Student: The target is a Nudix hydrolase domain-containing protein from unclassified Candidatus Izimaplasma.

Target sequence: MEDIMELFYDGVTKDSINKENMRVACRGIVKKDGLYLMVHLKKTDIYTFPGGGIFEGESLDECAKREVLEETGIKVKALKLKISVTEYFIDSTWTNHYFTCEIDDENNVQDLTDEEKELELEVVWKSEEEIFDIFENNMTLHEQGPQVHKREFFGFINSL

Starting binder: EEFDEDDSDEEVVLKVLGLLGDNPRLSKIFLFFVSFMDTVQSPEQIAILRKQFKKIFKRYNGDLSEELLDKLFDALMENGGDKILKEFKEAAKK

In silico complex, binder last:
């Protein structure tokens, strides 16, 4: 049974949830040789697990597989949904689904979006200790970075 | 404020907080969970947070009992993270 965490921001309550601007993303948590696969957006100094927005008609598994492949060049398998985090903001509602995954194949090429290229997305492998340091201490170069790190940390601890 | 004052379990909780102070990672985990307290609204979401708190603390100290972990979480909820973190850091400086 998967857990769903709901976080309410900006004075939003259960009765004022924005139902018109709802975004869904899927993230894949991959571990290899004691290190975790992450993406680093160098322009903002934000770290996330690889992932991104779902396409119309796409399943959650398909979204996670596609995004990990596109961002890192790694094909994954054996996806297991560990937690979903829904964040309610006054103008939007964002859901991130966190999967643990196994590596299927590492010999592929990234297919980054123009935004990801502009943000200078790079693939990094981080130890558990490094992840704790990043998500707790790294204030980033973007005002929303600490909040993104907070959400990502919650996804991470649920994967352990 | 203080931890639960009414029983010997308070002494055990303080000992565990001292042990967590010897592990700087766990002090950062306390602060992280405190930051979530302001963003949850329901007993159901608090229960999820408690579950994950116990899971991660047990991962870094497997000898902690479920009862002790529940008392630590209760202390966090009752005393506020800032106060507990200050006490935690004071114990760790030793």
């Amino acid at each position: 049974m998967e857990d769903i965490m709901e976080l309410f921001y900006d004075g939003v309550t259960k009765d004022s949830i924005n139902k018109e601007n709802m975004r869904v993303a899927c993230r894949g948590i991959v571990k290899k040789d004691g290190l975790y696969l992450m993406v680093h957006l160098k322009k903002t100094d934000i770290y996330t697990f690889p992932g991104g927005g779902i396409f119309e008609g796409e399943s959650l598994d398909e979204c996670a597989k596609r995004e990990v492949l596109e961002e890192t060049g790694i094909k994954v398998k054996a996806l297991k949904l560990k937690i979903s985090v829904t964040e309610y903001f006054i103008d939007s509602t964002w859901t991130n689904h966190y999967f643990t995954c196994e590596i299927d194949d590492e010999n592929n090429v990234q297919d980054l979006t123009d935004e990801e290229k502009e943000l200078e997305l790079e693939v990094v492998w981080k130890s558990e200790e490094e992840i704790f340091d990043i998500f707790e201490n790294n204030m980033t170069l973007h005002e929303q970075g600490p909040q993104v790190h907070k959400r990502e940390f919650f996804g991470f601890i649920n994967s352990l | 404020e203080e931890f639960d004052e009414d029983d010997s379990d308070e002494e055990v909780v303080l000992k565990v907080l001292g042990l967590l102070g010897d592990n700087p990672r766990l002090s950062k985990i306390f602060l992280f969970f405190v930051s979530f307290m302001d963003t949850v609204q329901s007993p159901e979401q608090i229960a999820i947070l408690r579950k994950q708190f116990k899971k991660i603390f047990k991962r870094y100290n497997g000898d902690l009992s479920e009862e002790l972990l529940d008392k630590l979480f209760d202390a966090l909820m009752e005393n506020g993270g800032d106060k507990i973190l200050k006490e935690f850091k004071e114990a760790a400086k030793k």

Tutor: All the structures and binding outcomes here are computed rather than measured.

Student: Is predicted binding gained or reduced with lysine in place of the binder's Arg25 and threonine in place of its Ser35?

Tutor: Neither; it's about the same, so the starting design stays. Lys25 forms a salt bridge with the target's Glu129 but gives up arginine's contact with Phe132. Thr35 keeps the backbone hydrogen bond to the target's Lys150.

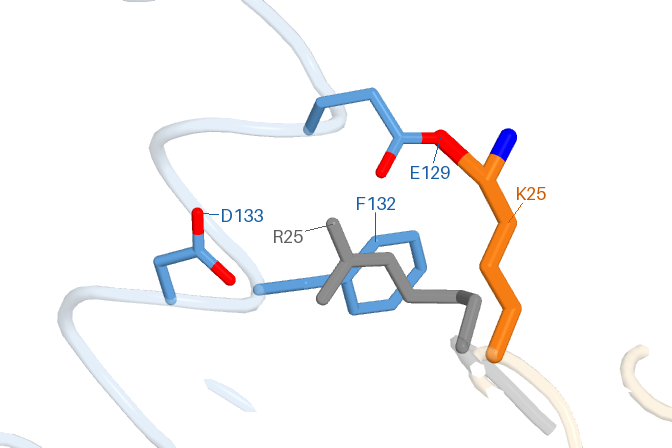
Lysine (orange) in place of the binder's Arg25 (gray), with the target's Glu129, Phe132 and Asp133 in blue. In every panel, a dashed line is a polar contact in that particular model; the description keeps to bonds found in a majority of the models.

Student: Imagine arginine in place of Lys28, alanine in place of Gln45 and isoleucine in place of Leu49. How would affinity compare?

Tutor: Predicted affinity is comparable, so none is kept. Arg28 extends lysine's pairing with the target's Asp133 to Glu129 and Glu136. But Ala45 loses hydrogen bonds to the target's Ile4 and Glu6, and Ile49 no longer reaches Phe154. Gains and losses may cancel.

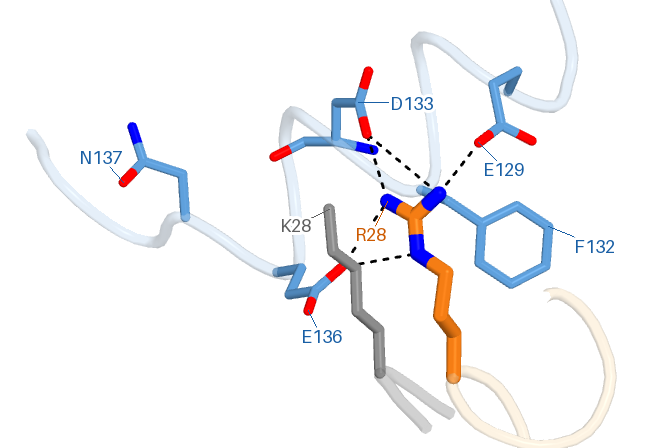
Arginine in place of Lys28, with the target's Glu129, Asp133 and Glu136.

Student: What's the predicted effect of serine in place of Gln45?

Tutor: Positive, and by a large margin. This becomes the best design so far. Glutamine hydrogen-bonds to the target's backbone at Ile4 and Glu6; serine keeps only the Glu6 bond. Nearby, though, the binder's Ile48 gains the target's Ile4 and Phe154, and its Lys55 bonds to the Ile157 backbone. A shorter side chain probably lets the binder's third helix settle closer.

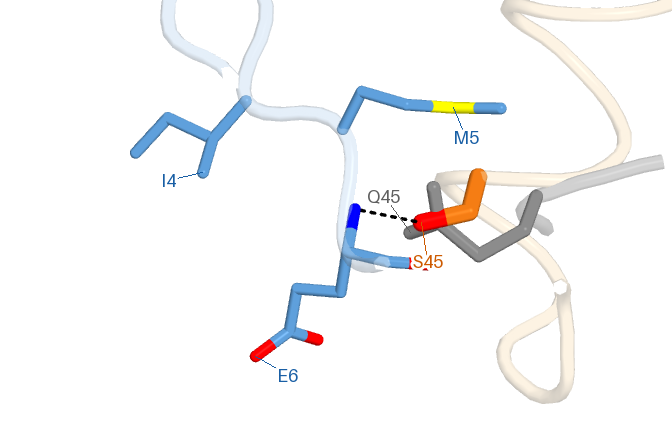
Serine in place of Gln45, with the target's Ile4, Met5 and Glu6.

Student: Is isoleucine in place of each of Phe33, Phe36 and Tyr60 predicted to strengthen or weaken binding?

Tutor: To weaken it, so we keep the rings. Position 33 loses the target's Ile157, position 36 loses Leu7, and position 60 loses both Phe132 and its hydrogen bond to Glu128. Isoleucine is hydrophobic too, but may lack the reach. We can't tell which replacement costs most.

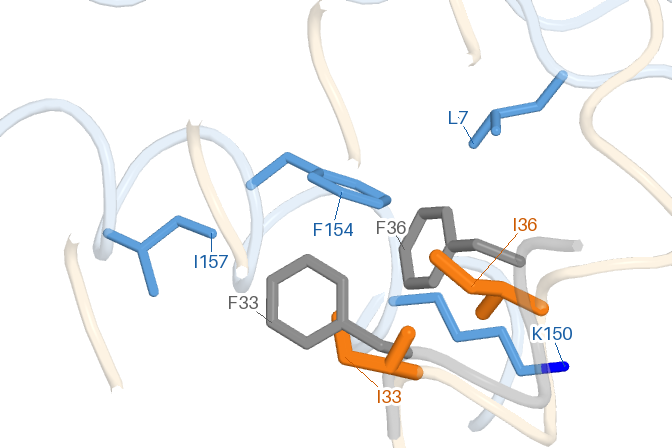
Isoleucines in place of Phe33 and Phe36, with the target's Leu7, Lys150, Phe154 and Ile157.

Student: With proline in place of Gln41 and methionine in place of Tyr60, is binding gained or reduced?

Tutor: Greatly reduced, in the prediction. Gln41, in a binder loop, rests against the target's Phe8 and hydrogen-bonds to the Val12 backbone; proline does neither. The neighbouring backbone bond from the binder's Thr39 to Phe8 also goes, perhaps because proline constrains the loop. Met60, lacking tyrosine's hydroxyl, only grazes the target's Glu128.

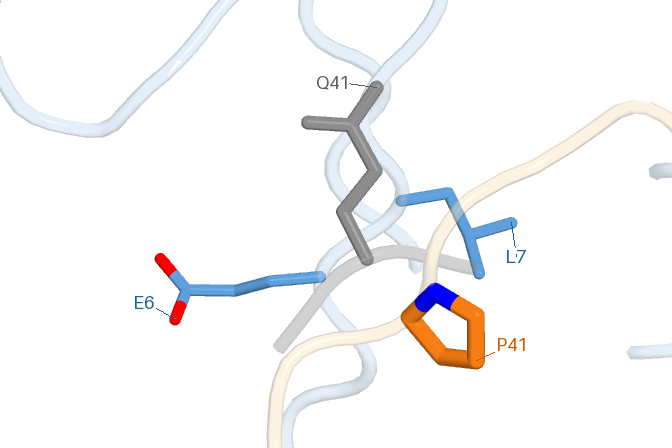
Proline in place of Gln41, with the old binder overlaid on the new pose and the target's Glu6 and Leu7 shown.

Student: Suppose the only difference from the best design so far is serine in place of Gln52. How does affinity compare?

Tutor: It's predicted to be roughly unchanged, and glutamine stays. Both residues touch the target's Phe154 and hydrogen-bond to Asn158, so the extra length seems unnecessary.

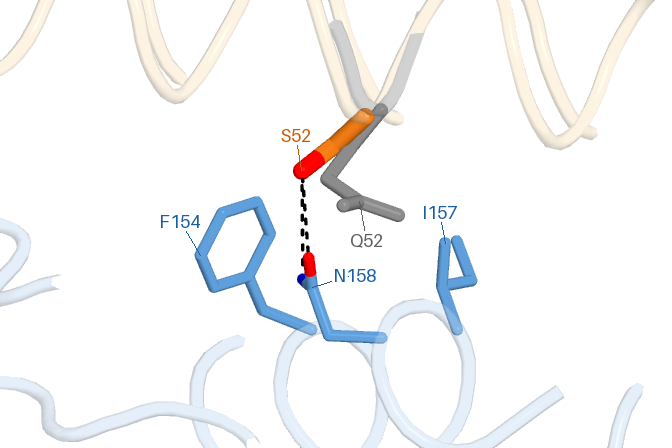
Serine in place of Gln52, with the target's Phe154, Ile157 and Asn158.

Student: What effect does asparagine in place of Ser45 have?

Tutor: A negative one on predicted binding. Asparagine keeps the bond to the target's Glu6 backbone and adds contact with Met5, but the binder's Ile48 loses Ile4 and Phe154, the contacts that came with serine. Like glutamine, it may hold the helix too far out.

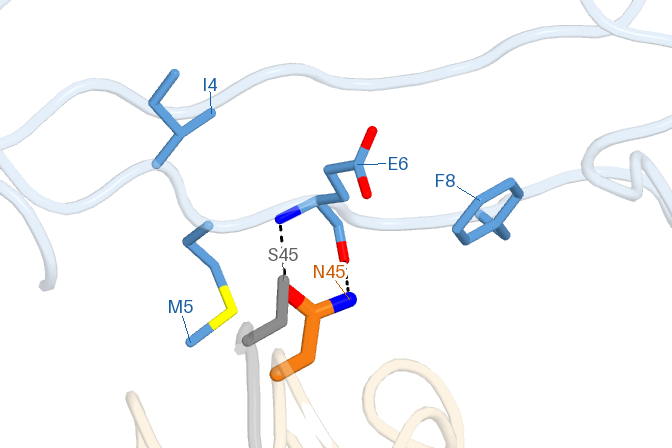
Asparagine in place of Ser45, with the target's Ile4, Met5, Glu6 and Phe8.

Student: Would tyrosine in place of Thr39, with threonine in place of Ser45, strengthen or weaken binding?

Tutor: Neither; predicted binding stays about the same, and the pair isn't adopted. Tyr39 keeps its backbone bond to the target's Phe8 and adds packing there. Thr45, small and hydroxyl-bearing like serine, still bonds to Glu6. Against that, the binder's Ser35 loses its bond to the target's Lys150.

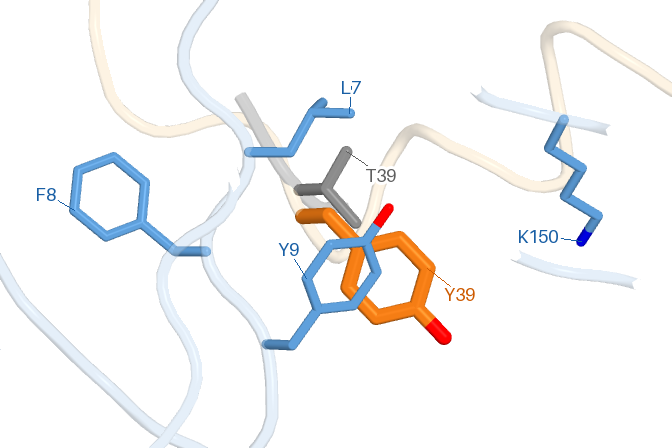
Tyrosine in place of Thr39, with the target's Leu7, Phe8, Tyr9 and Lys150.

Student: Is binding gained or reduced with tryptophan in place of Phe32 and arginine in place of Lys55?

Tutor: Neither, by the prediction, so nothing changes. The larger ring adds the target's Phe135 and Asn138 to Lys150 and Phe153, while Arg55 repeats lysine's bonds to the backbone of Ile157 and Leu160. Touching more residues brings no evident benefit here.

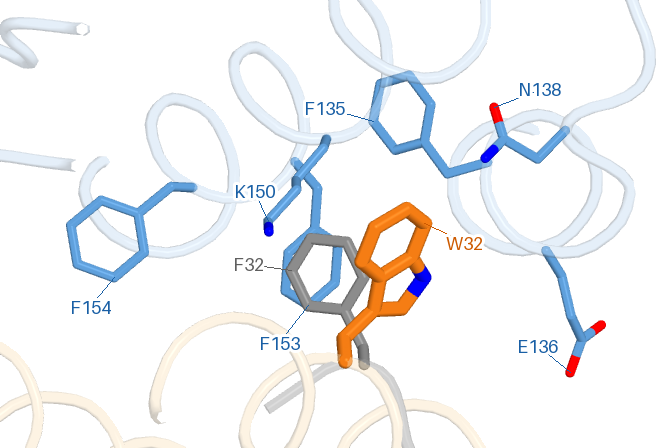
Tryptophan in place of Phe32, with the target's Phe135, Asn138, Lys150 and Phe153.

Student: Imagine aspartate in place of both Arg25 and Ile48, and tryptophan in place of Phe36. Where would affinity stand?

Tutor: It's predicted to be far lower, and the binder shifts. Arg25's salt bridges to the target's Glu129 and Asp133 give way to a negative charge near Glu128. Asp48 abandons most of isoleucine's hydrophobic contacts and lies near another acid, Glu6. Trp36 keeps phenylalanine's partners and adds Tyr9, so the aspartates are the likelier cause.

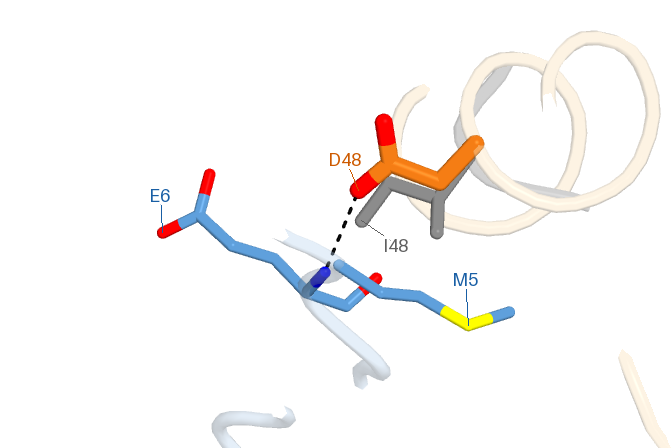
Aspartate in place of Ile48, with the old binder overlaid on the new pose and the target's Met5 and Glu6 shown.

Student: What's the effect of threonine in place of Ser35, aspartate in place of Leu49 and arginine in place of Lys51?

Tutor: Negative, strongly so in the prediction. The binder adopts another pose, and these positions lose their hold on the target: 35 on Lys150, 49 on Met5 and Phe154, and 51 on Asp3. I suspect Asp49, since burying a charge against hydrophobic residues is costly, but no variant isolates it.

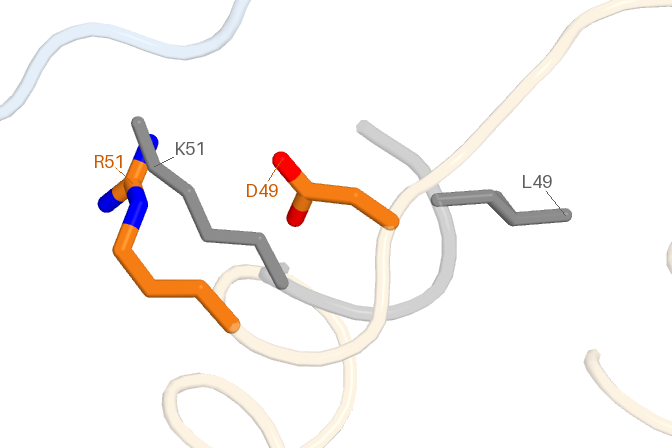
Aspartate in place of Leu49 and arginine in place of Lys51, with the old binder overlaid on the new pose and no target residue near enough to draw.

Student: Do tyrosine in place of Ser45, aspartate in place of Gln52 and phenylalanine in place of Tyr60 strengthen or weaken binding?

Tutor: They're predicted to weaken it, again with a different pose. Hydrogen bonds to the target's Glu6, Asn158 and Glu128 all disappear. Tyr45 lies against Leu7 and Phe8 instead, and may be too bulky for serine's spot. Phe60 has no hydroxyl to offer Glu128.

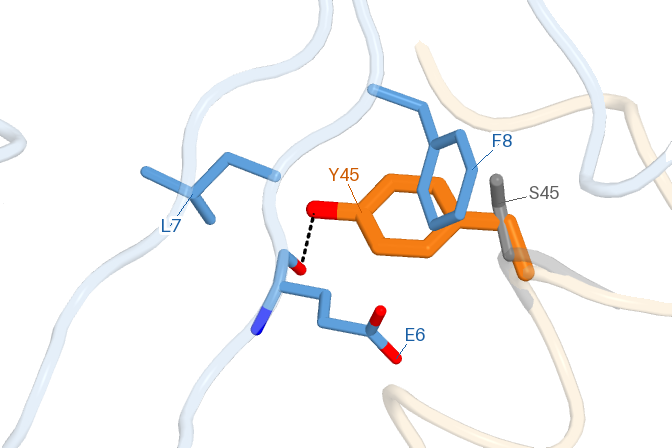
Tyrosine in place of Ser45, with the old binder overlaid on the new pose and the target's Glu6, Leu7 and Phe8 shown.

Student: Does methionine in place of Phe33 gain or reduce binding?

Tutor: It reduces predicted binding. Methionine touches the target's Phe153 instead of Ile157, and the binder's Phe36 slips off Leu7. Isoleucine here also lost Ile157, which suggests the ring fits this hydrophobic patch better.

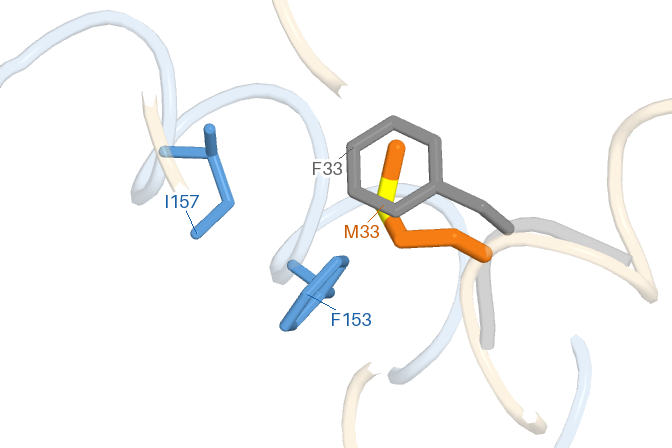
Methionine in place of Phe33, with the target's Phe153 and Ile157.

Student: Picture the best design so far with just arginine in place of Ile48. How does its affinity compare?

Tutor: Predicted affinity is lower. Arginine keeps most of isoleucine's contacts, apart from the target's Ile4, and forms a salt bridge with Asp3. But the binder's Lys51 loses its own bridge to Asp3. The apparent result is one ion pair swapped for another, with a charge in a mostly hydrophobic site.

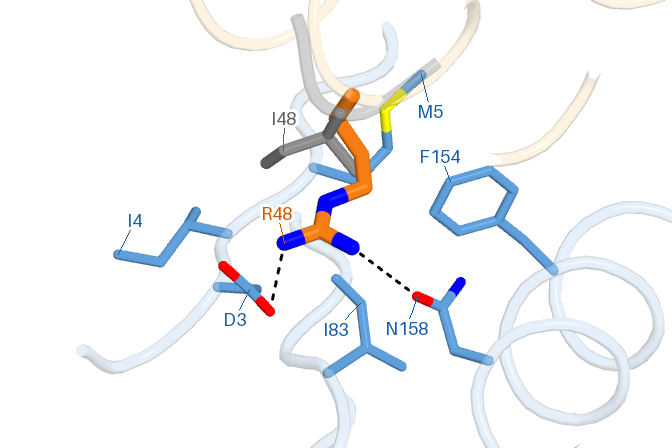
Arginine in place of Ile48, with the target's Asp3, Ile4, Met5, Ile83 and Phe154.

Student: What's the effect of valine in place of Thr39 and leucine in place of Ile56?

Tutor: Positive, in the prediction, and both enter the best design so far. Valine resembles threonine with a methyl for the hydroxyl. It keeps the backbone bond to the target's Phe8 and packs against that residue as well as Leu7 and Tyr9. Leu56 holds Ile157 and also reaches Phe132. Either could be improving the hydrophobic fit.

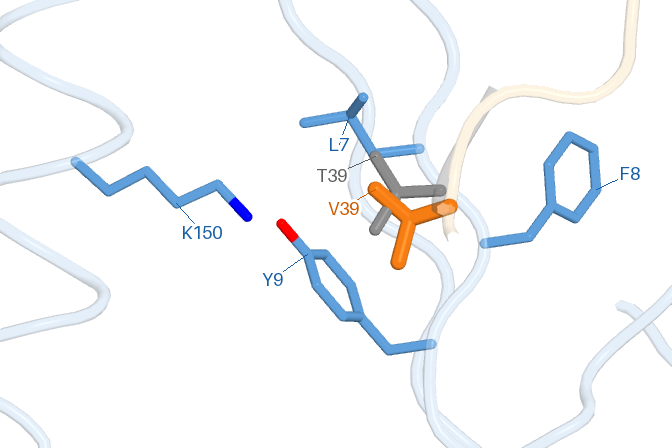
Valine in place of Thr39, with the target's Leu7, Phe8, Tyr9 and Lys150.

Student: Is a variant with asparagine in place of both Lys28 and Val40, and tyrosine in place of Val39, predicted to bind more strongly or more weakly?

Tutor: More weakly, so it's set aside. Asn28 gains a hydrogen bond to the target's Glu136, and Asn40 one to the Glu6 backbone. However, the binder's Ser45 loses its own Glu6 bond, and both position 39 and Gln41 stop packing against the target's Phe8. The new bonds may not repay the disturbance around the loop.

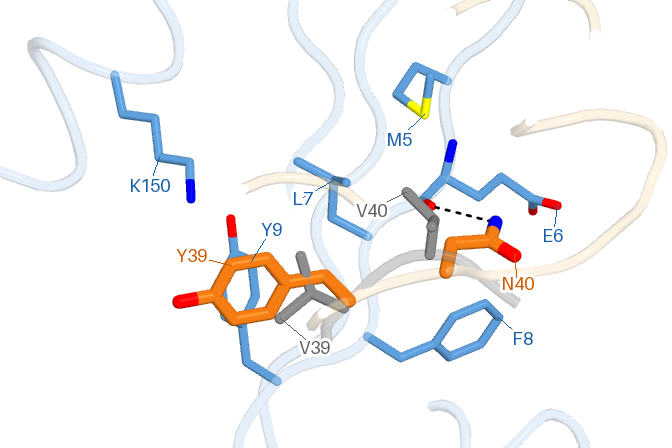
Tyrosine in place of Val39 and asparagine in place of Val40, with the target's strand from Met5 to Tyr9.

Student: With glycine in place of Lys28, glutamine in place of Phe32 and isoleucine in place of Ala91, is binding gained or reduced?

Tutor: Gained, by the prediction, and all three join the best design so far. Gln32 trades packing against the target's Lys150 and Phe154 for a hydrogen bond to the Phe135 backbone. Gly28 hardly meets Glu136, where lysine rested. The binder's Phe33 and Phe36 now reach Phe153, so less bulk may let the second helix sit better. Position 91 has no lasting target contact before or after, so contacts can't explain any part it plays.

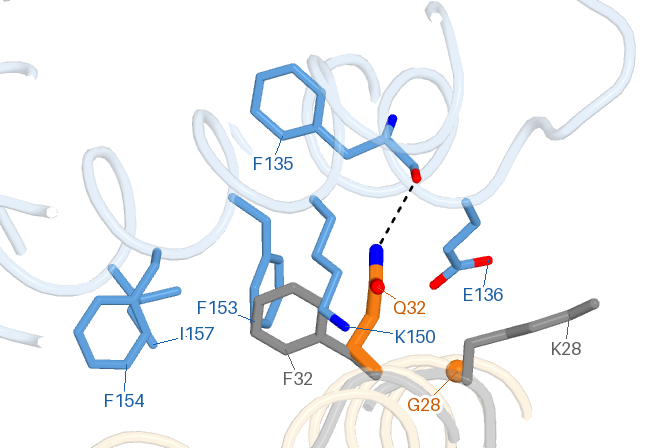
Glutamine in place of Phe32 and glycine in place of Lys28, with the target's Phe135, Glu136, Lys150 and Phe153.

Student: Imagine glycine in place of Arg25 and asparagine in place of Arg59. How would affinity compare?

Tutor: It's predicted to fall, so both arginines stay. Arg25 pairs with the target's Glu129, Asp133 and Glu136, and Arg59 with Glu128. All those salt bridges vanish, along with packing against Phe132 and Leu160. This acidic helix seems to favor long, positive side chains.

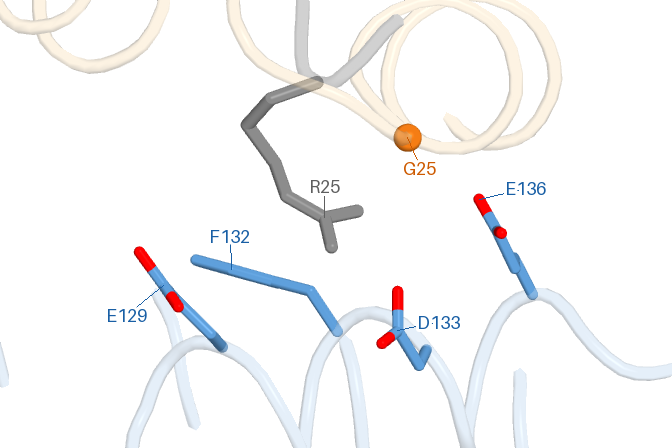
Glycine in place of Arg25, with the target's Glu129, Phe132, Asp133 and Glu136.

Student: Which design is best overall?

Tutor: The one with Gly28, Gln32, Val39, Ser45, Leu56 and Ile91, predicted to bind far better than the start.

Final binder: EEFDEDDSDEEVVLKVLGLLGDNPRLSGIFLQFVSFMDVVQSPESIAILRKQFKKLFKRYNGDLSEELLDKLFDALMENGGDKILKEFKEIAKK

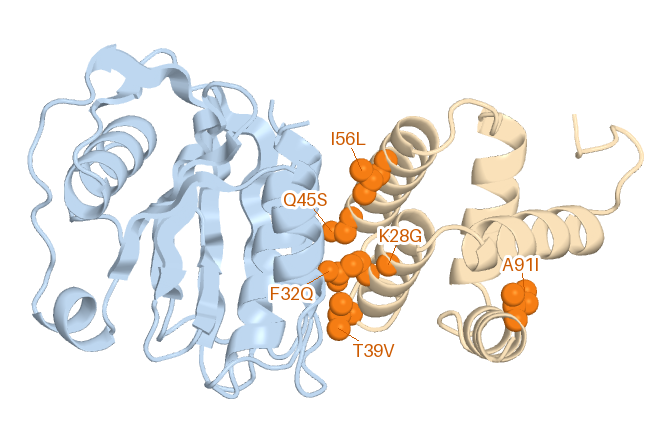
The final complex, with the target pale blue, the binder pale orange and side chains that differ from the start as orange spheres.

Student: So what does this target want from a binder?

Tutor: The predictions favor a hydrophobic centre. The binder's Phe33, Phe36, Ile48, Leu49 and Leu56 cover the target's Met5, Leu7, Phe132, Phe153, Phe154 and Ile157. Single replacements support the ring at 33 and the isoleucine at 48, while position 32 needs no ring.

Along the target's strand, they favor a small hydroxyl side chain at binder position 45, the clearest single gain, bonded to the Glu6 backbone. Beside it, the loop's Val39 pairs backbone to backbone with the target's Phe8, and its Gln41 bonds to Val12.

Around the edge, they favor positive charges at binder positions 25, 51 and 59 facing the target's acids, and Tyr60 bonded to Glu128, though that evidence comes from combined replacements.

They argue against bulk at 45, charge at 48 and probably 49, an acid at 25, and new contacts that displace existing ones.